The target is a glyoxalase/bleomycin resistance protein/dioxygenase from Micrococcales: MPRIGRTTVLVSDQDAAIDFYTRALGFRVLFDATLETGFRSVHVGPGAVGDPGLWLVASSSDRVGAQTGGESLLVLYSEDLDADLARLADVGVQPHVGPAGAPGGRYAHVRDPWGTELVLVDAPPPGL

The starting binder is a helical minibinder of 82 residues: SEEEEEYRKIVKQILSFLKKLIKKFKKEIKKVGGEDLAKLKRDYSIVFYFFADDAAQLAATVGMPFEELNELVKQFVEVLKQ

This is the structural model for those sequences.
């Protein structure tokens, strides 16, 4: 059975993207190396190297911030939604939806600096 | 498209790098043993794996064949067995 490995996030500036995803969302740099040719591989995520993460790809395409055509790219589970939203506010990001819902089921939608939509929820779905 | 040509160029650049990485790994693995060997294998595997995965994803996006990448992965695995 396949597992989720990396989600591609197009960004115009990989250094700015590292700064955002580490400071605002608490992710770590899983890998950051540059070939002599200039190609730079950047991976960030909340877990270990083998856990799900983001592949931050430098692009000047008009798809930057618009990879889904209006849908969110990711749902992120938040241990403390108010704290996560406060960190986002410290880097200049406010939710465009919410925070809304009831405690233990609250959610908010935010955009990264390139316009990519992320959904934060304060609980994963209950198991069956 | 211009983006697809850039991706093909990047794939070729990664493949060239992986070939050089395997050659360097073969040389260095002969010089170490014990805990140093395990660390060397881990460090080379991290770099090889991340760039190989990048190359596979880009090649799939632009429809490039995987034969050369698959051969390099086989070669890398053979060095790991030493």
């Amino acid at each position: 059975m396949p597992r989720i490995g990396r989600t591609t996030v197009l960004v115009s500036d990989q250094d700015a993207a590292i700064d955002f995803y580490t400071r605002a969302l608490g992710f770590r740099v899983l890998f950051d190396a540059t070939l002599e040719t200039g190609f730079r591989s950047v991976h960030v995520g909340p877990g270990a190297v083998g856990d799900p993460g983001l592949w931050l790809v430098a692009s000047s395409s008009d798809r930057v911030g618009a990879q889904t055509g209006g849908e969110s790219l990711l749902v992120l589970y938040s241990e403390d939604l108010d704290a996560d939203l406060a960190r986002l506010a410290d880097v200049g990001v406010q939710p465009h939806v919410g925070p809304a819902g009831a405690p233990g089921g609250r959610y908010a939608h935010v955009r990264d600096p390139w316009g990519t939509e992320l959904v934060l929820v304060d609980a994963p779905p209950p198991g069956l | 498209s211009e983006e697809e040509e850039e991706y093909r160029k990047i794939v070729k650049q990664i493949l060239s790098f992986l070939k050089k990485l395997i050659k360097k790994f073969k040389k260095e693995i002969k010089k170490v043993g014990g805990e140093d060997l395990a660390k060397l294998k881990r460090d080379y595997s991290i770099v090889f794996y991340f760039f190989a995965d990048d190359a596979a994803q880009l090649a799939a996006t632009v429809g490039m064949p995987f034969e050369e990448l698959n051969e390099l992965v086989k070669q890398f695995v053979e060095v790991l067995k030493q």

The site is a stretch of the target's strands and neighboring loops, where nonpolar Phe31, Leu35, Phe39 and Trp55 mix with polar Thr37, Ser41 and His43 and positively charged Arg6 and Arg63. The binder meets it with helices 1 and 2.

All structures and binding effects here are computed rather than measured. Each design is made from the best one so far, the parent, and compared with it. Swaps always refer to the binder.

## Design 1: Q13W/D54V

What would you expect Q13W/D54V to do to binding? Probably weaken it greatly, the prediction says.

In the parent, Gln13 on helix 1 hydrogen-bonds to the target's Thr37, and Asp54 on helix 2 to the target's Ser41, His43 and Trp55. Valine cannot make those bonds, and tryptophan is much bulkier than glutamine. Either could explain why this variant has no reliable modelled placement.

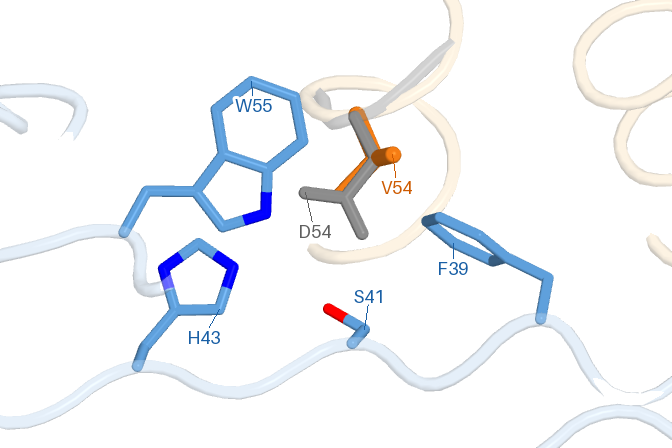
D54V laid onto the parent's pose, with the old side chain gray, the new one orange, and the target's Phe39, Ser41, His43 and Trp55 blue. These views use one predicted model apiece and draw its polar contacts as dashes; some don't hold up in repeat predictions, and the text doesn't count them.

## Design 2: F50L/D54L

Is F50L/D54L likely to harm binding? Yes, the predicted harm is large.

The parent's Phe50, on helix 2, rests against the target's Leu30, Phe31, His43 and Val49. Leucine takes away that ring and, at position 54, puts hydrocarbon where hydrogen bonds were. No convincing complex emerges, and either loss may be responsible.

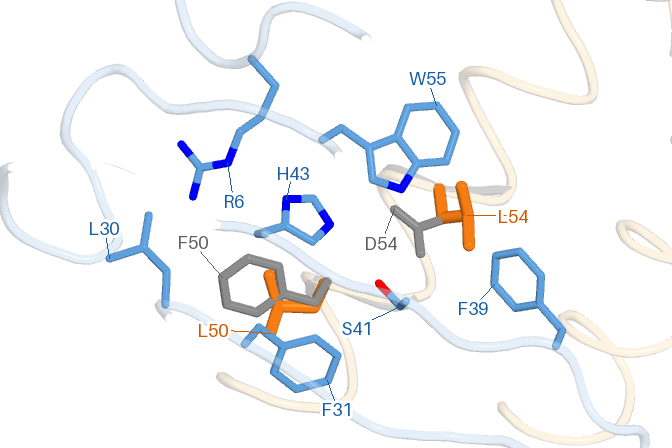
F50L/D54L laid onto the parent's pose, near the target's Phe31, Ser41, His43 and Trp55.

## Design 3: I29K/T61Q

Is I29K/T61Q predicted to improve on the parent? No, it is a long step backward.

Neither Ile29 on helix 1 nor Thr61 on helix 2 steadily touches the target, yet the variant cannot be placed with confidence. The contacts don't explain this. Perhaps the longer polar side chains disturb the binder's own fold.

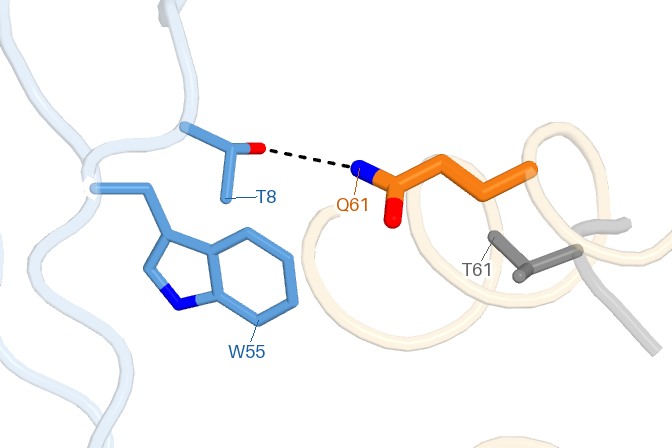
T61Q with the target's Thr8 and Trp55.

## Design 4: E3D/F50Y

How should E3D/F50Y affect binding strength? It is predicted to strengthen binding, and becomes the parent.

Tyr50 keeps a ring against the target's Phe31 and His43 and adds a hydrogen bond to the backbone of its Gly50. The binder's Ile46 now reaches target Val49, and its Asp54 forms a salt bridge with target Arg6. On helix 1, the shorter Asp3 gives up a salt bridge to target Arg63 and only grazes target Ser61. Tyrosine's hydroxyl looks the likelier benefit, though the swaps come together.

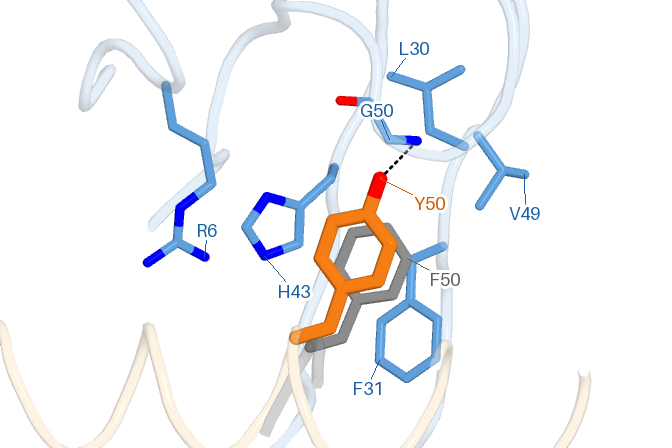
F50Y with the target's Phe31, His43, Val49 and Gly50.

## Design 5: K24R/A59M

Is K24R/A59M likely to hurt binding? No, it is predicted to be about neutral, and the parent stays.

Position 24 on helix 1 and position 59 on helix 2 have no lasting target contact before or after. The binder's Asp3 picks up a salt bridge to the target's Arg63, without evident overall benefit.

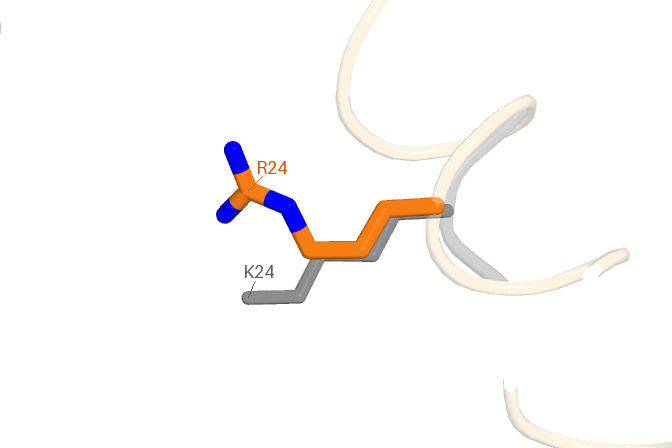
K24R, with no target residue close enough to draw.

## Design 6: I10Q/D53Q

Does I10Q/D53Q come out ahead of the parent? No, its predicted binding falls far behind.

On helix 1, Gln10 still meets the target's Phe39, but is a more polar partner than isoleucine. On helix 2, Asp53 lies against target Arg6 and makes a backbone hydrogen bond to it, whereas Gln53 merely brushes target Arg6 and His43. The binder's Tyr50 hydrogen bond, Asp54 salt bridge and Ile46 contact with target Val49 also vanish. Removing a negative charge beside arginine may unsettle this whole patch.

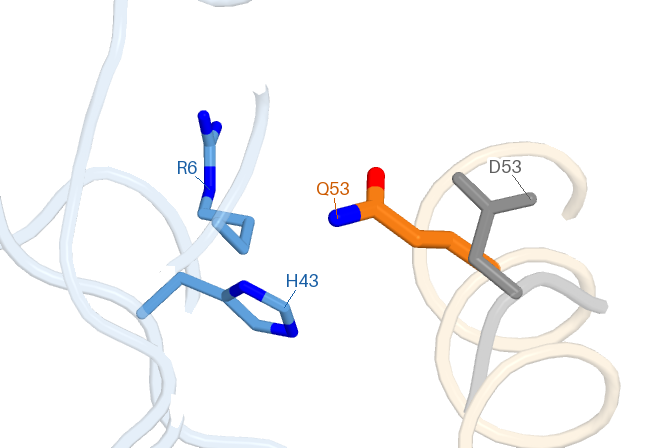
D53Q with the target's Arg6 and His43.

## Design 7: V47I/Y50F

What would V47I/Y50F do to binding? It is expected to weaken it.

Position 47 on helix 2 only skims the target's Phe31 with either side chain. Phe50 keeps ring packing but cannot hydrogen-bond to target Gly50, and the binder loses its Ile46 contact with target Val49 and its Asp54 bridge to target Arg6. The missing hydroxyl is a plausible cause.

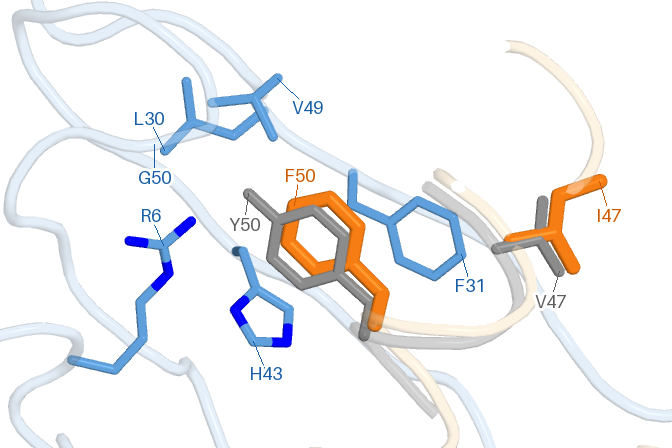
V47I/Y50F with the target's Phe31, His43, Val49 and Gly50.

## Design 8: Q13H/F17L

Would Q13H/F17L be harmful to binding? Yes, severely so in the prediction.

On helix 1, His13 preserves the hydrogen bond to the target's Thr37, and Leu17 touches the target's Leu35 as phenylalanine does. Unchanged partners leave the drop unexplained, although side-chain shape may matter.

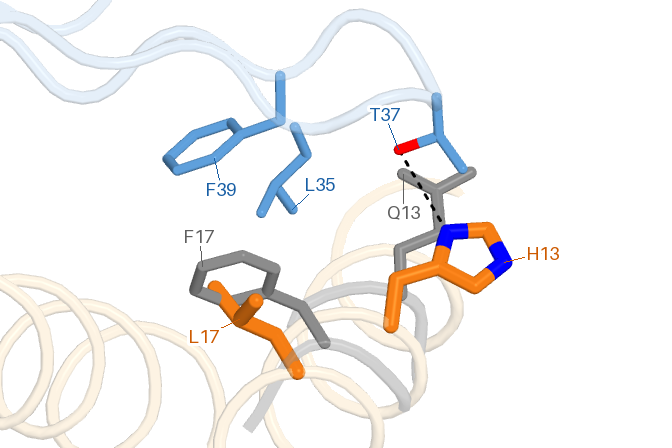
Q13H/F17L with the target's Leu35, Thr37 and Phe39.

## Design 9: D3E/V73E

Is D3E/V73E predicted to be an improvement? Yes, and it becomes the parent.

Where Asp3 only grazes the target's Ser61, the longer Glu3 restores the salt bridge to its Arg63. Position 73, on helix 3, makes no steady target contact as valine or glutamate. The bridge is a tempting explanation, but a similar one brings no clear gain in design 5, and Glu73 could contribute indirectly.

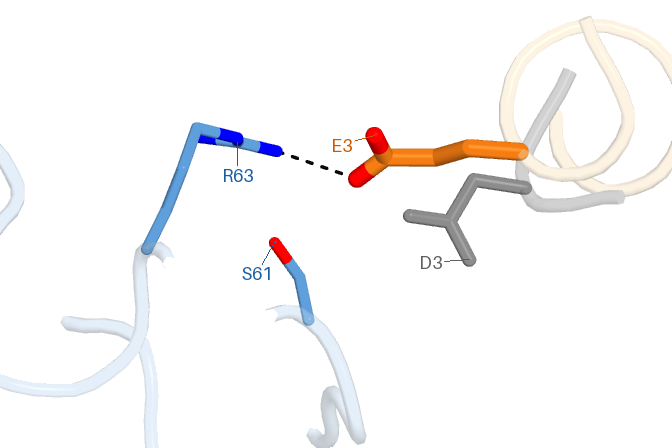
D3E with the target's Ser61 and Arg63.

## Design 10: Q13T/F51W

What effect would you expect from Q13T/F51W? Weaker binding is the prediction.

Thr13 touches the target's Leu35 and Thr37 but lacks glutamine's hydrogen bond. On helix 2, Trp51 keeps phenylalanine's target partners, Phe31, Ala33, Leu35, Phe39 and Ser41, and adds Thr34. Meanwhile the binder's Ile14 and Asp54 lose touch with target Phe39, so the larger ring may be crowding its neighbors.

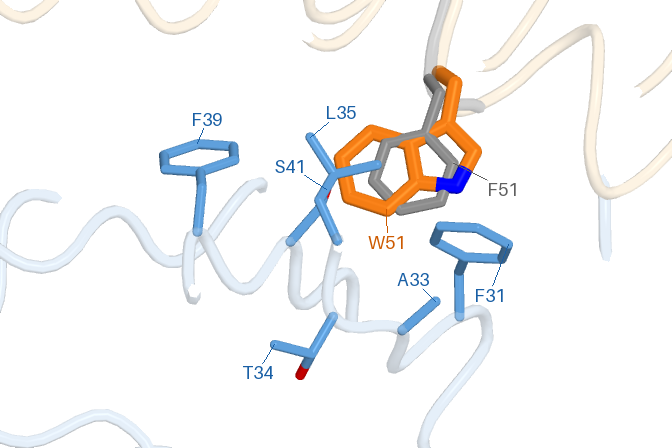
F51W with the target's Phe31, Ala33, Thr34, Leu35, Phe39 and Ser41.

## Design 11: I46W/V47Y

Is I46W/V47Y likely to damage binding? Yes, computed binding gets worse.

On helix 2, Trp46 retains isoleucine's contacts with the target's Phe31 and Val49 and hydrogen-bonds to the backbone of its Leu30. Tyr47 settles against target Phe31 and Ala33, where valine hardly reaches. These gains don't explain the result, though fitting in such large rings may carry a cost.

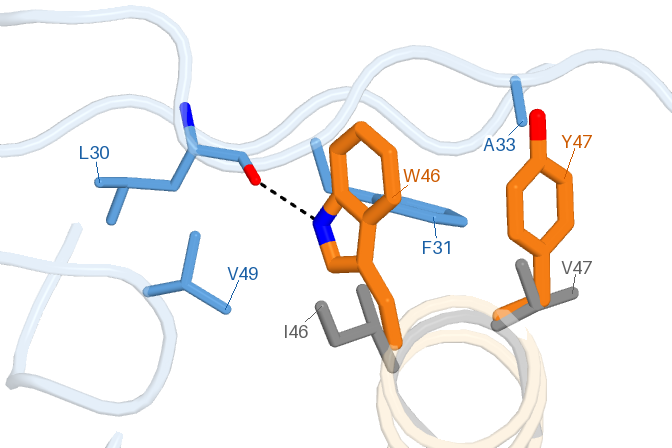
I46W/V47Y with the target's Leu30, Phe31, Ala33 and Val49.

## Design 12: Y50L/D53E

Is Y50L/D53E predicted to beat the parent? No, it is a step backward.

In this parent, Tyr50 lies against the target's Phe31, His43 and Val49 and bonds to its Gly50. Leu50 keeps only the Phe31 contact. The parent's Asp53 forms a salt bridge with target Arg6, which Glu53 scarcely touches, suggesting that length matters as well as charge.

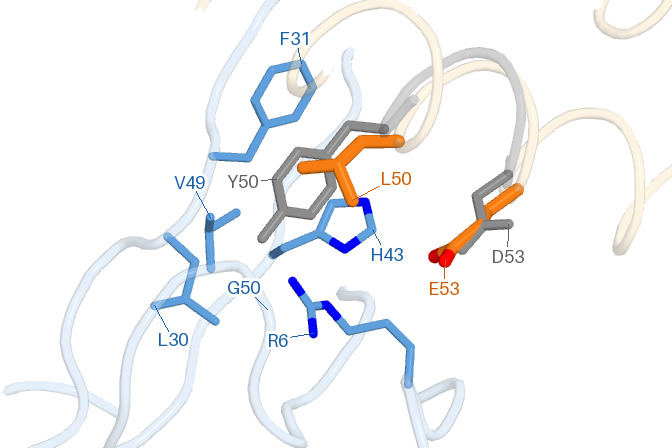
Y50L/D53E with the target's Arg6, Phe31, His43 and Gly50.

## Design 13: Y50L/F51L

How might Y50L/F51L change binding? It probably weakens it, as modelled.

Leu50 reaches the target's Phe31 and His43 but loses its Val49 and Gly50. Of the broad target patch under the binder's Phe51, Leu51 retains just Phe31. Branched side chains seem to cover this surface less well than flat rings.

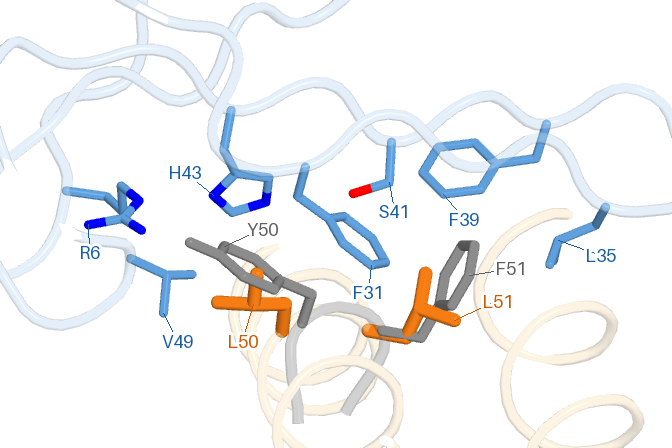
Y50L/F51L with the target's Phe31, Leu35, Phe39 and His43.

## Design 14: Y50F/T61I

Should we expect Y50F/T61I to hurt binding? Yes, the predicted loss is large.

Phe50 again drops the bond to the target's Gly50, and the binder's Ile46 leaves target Val49. Ile61, like threonine, has no steady target contact. The loss exceeds that in design 7, hinting at an indirect role for position 61, though the parents and accompanying swaps differ.

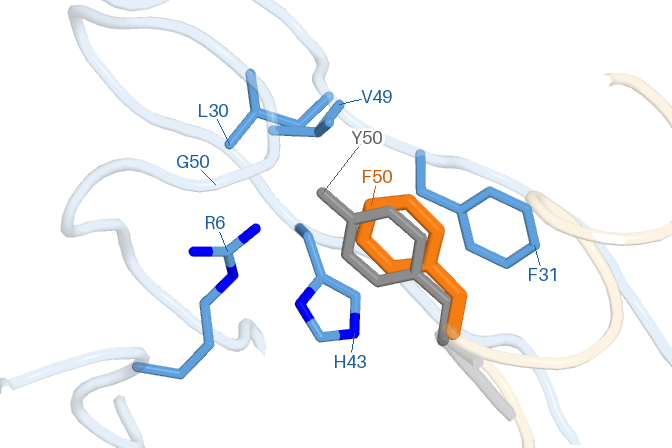
Y50F with the target's Leu30, Phe31, His43, Val49 and Gly50.

## Design 15: I10M/Q13L

Does I10M/Q13L improve predicted binding? No, it sets it back.

Met10 takes over isoleucine's contact with the target's Phe39. Leu13 stays against target Thr37 but cannot hydrogen-bond to it. That lost bond or methionine's greater flexibility could be the cost.

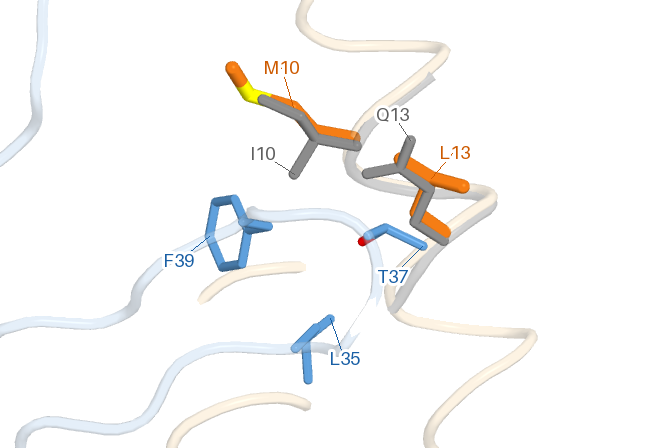
I10M/Q13L with the target's Leu35, Thr37 and Phe39.

## Design 16: Y50L/L58Y

What is Y50L/L58Y likely to do to binding? It is predicted to weaken it sharply.

Of tyrosine's target partners, Leu50 holds only Phe31. Further along helix 2, Leu58 rests on the target's Trp55, while Tyr58 meets its Phe39 instead. Disturbing both patches together may account for the size of the loss.

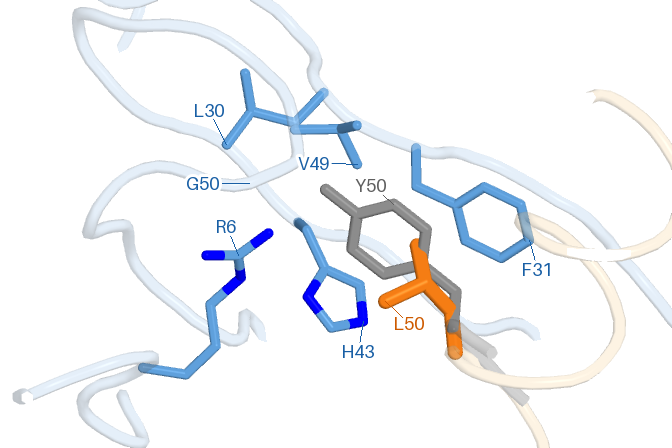
Y50L with the target's Phe31, His43, Val49 and Gly50.

## Design 17: Y50L/Q57L

Is Y50L/Q57L likely to be harmful? Yes, modelled binding is far worse.

Leu50 is again left with just the target's Phe31. On helix 2, Leu57 lies against target Trp55 as glutamine does. Glutamine's polar tip may be useful, but the contacts don't show why this pair fares so poorly.

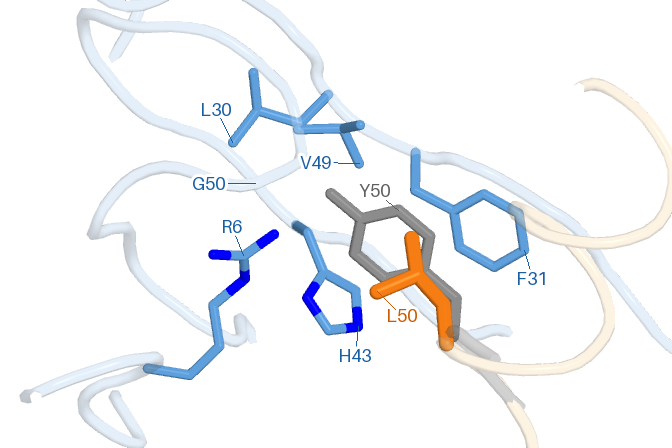
Y50L with the target's Arg6, Phe31, His43 and Gly50.

## Design 18: Y50F/L80A

Is Y50F/L80A predicted to outdo the parent? No, it loses ground.

Phe50 keeps tyrosine's packing partners but not its bond to the target's Gly50, and the binder's Ile46 again slips off target Val49. Position 80 on helix 3 has no steady target contact either way, though alanine could loosen the binder's own packing.

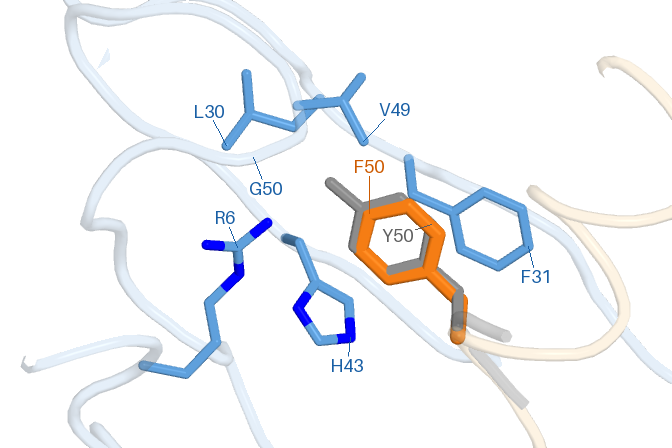
Y50F with the target's Phe31, His43, Val49 and Gly50.

## What this target wants

The best binder overall is design 9, which is predicted to bind far better than the start. With Glu3 restored, its net changes are F50Y/V73E: SEEEEEYRKIVKQILSFLKKLIKKFKKEIKKVGGEDLAKLKRDYSIVFYYFADDAAQLAATVGMPFEELNELEKQFVEVLKQ

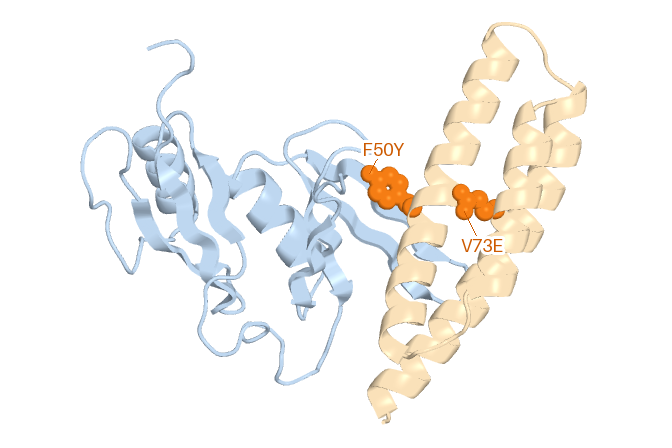
The whole final complex, with the target pale blue, the binder pale orange and side chains that differ from the start as orange spheres.

The predictions favor an aromatic pair on binder helix 2. Phe51 covers the target's strands around Phe31 and Phe39, while Tyr50 combines ring packing with a hydrogen bond to the target's Gly50 backbone. Every design replacing that tyrosine fares worse, though each also carries another swap.

Nearby, they favor short acidic side chains: Asp53 for the target's Arg6, and Asp54 for its Ser41 and His43. The binder's Ile46 covers target Phe31 and Val49, and its Gln57 and Leu58 cover target Trp55. On helix 1, the favored set is nonpolar Ile10 and Ile14 against target Phe39, aromatic Phe17 against target Leu35, Gln13 bonding to target Thr37, and Glu3 reaching target Arg63.

With the caution that all swaps come in pairs, the predictions discourage nonpolar residues at binder position 54, leucine in place of the interface rings, and bulkier aromatics at 13, 46, 47, 51 or 58. They also suggest care with positions such as 61, since a residue without steady target contact is not necessarily free to change.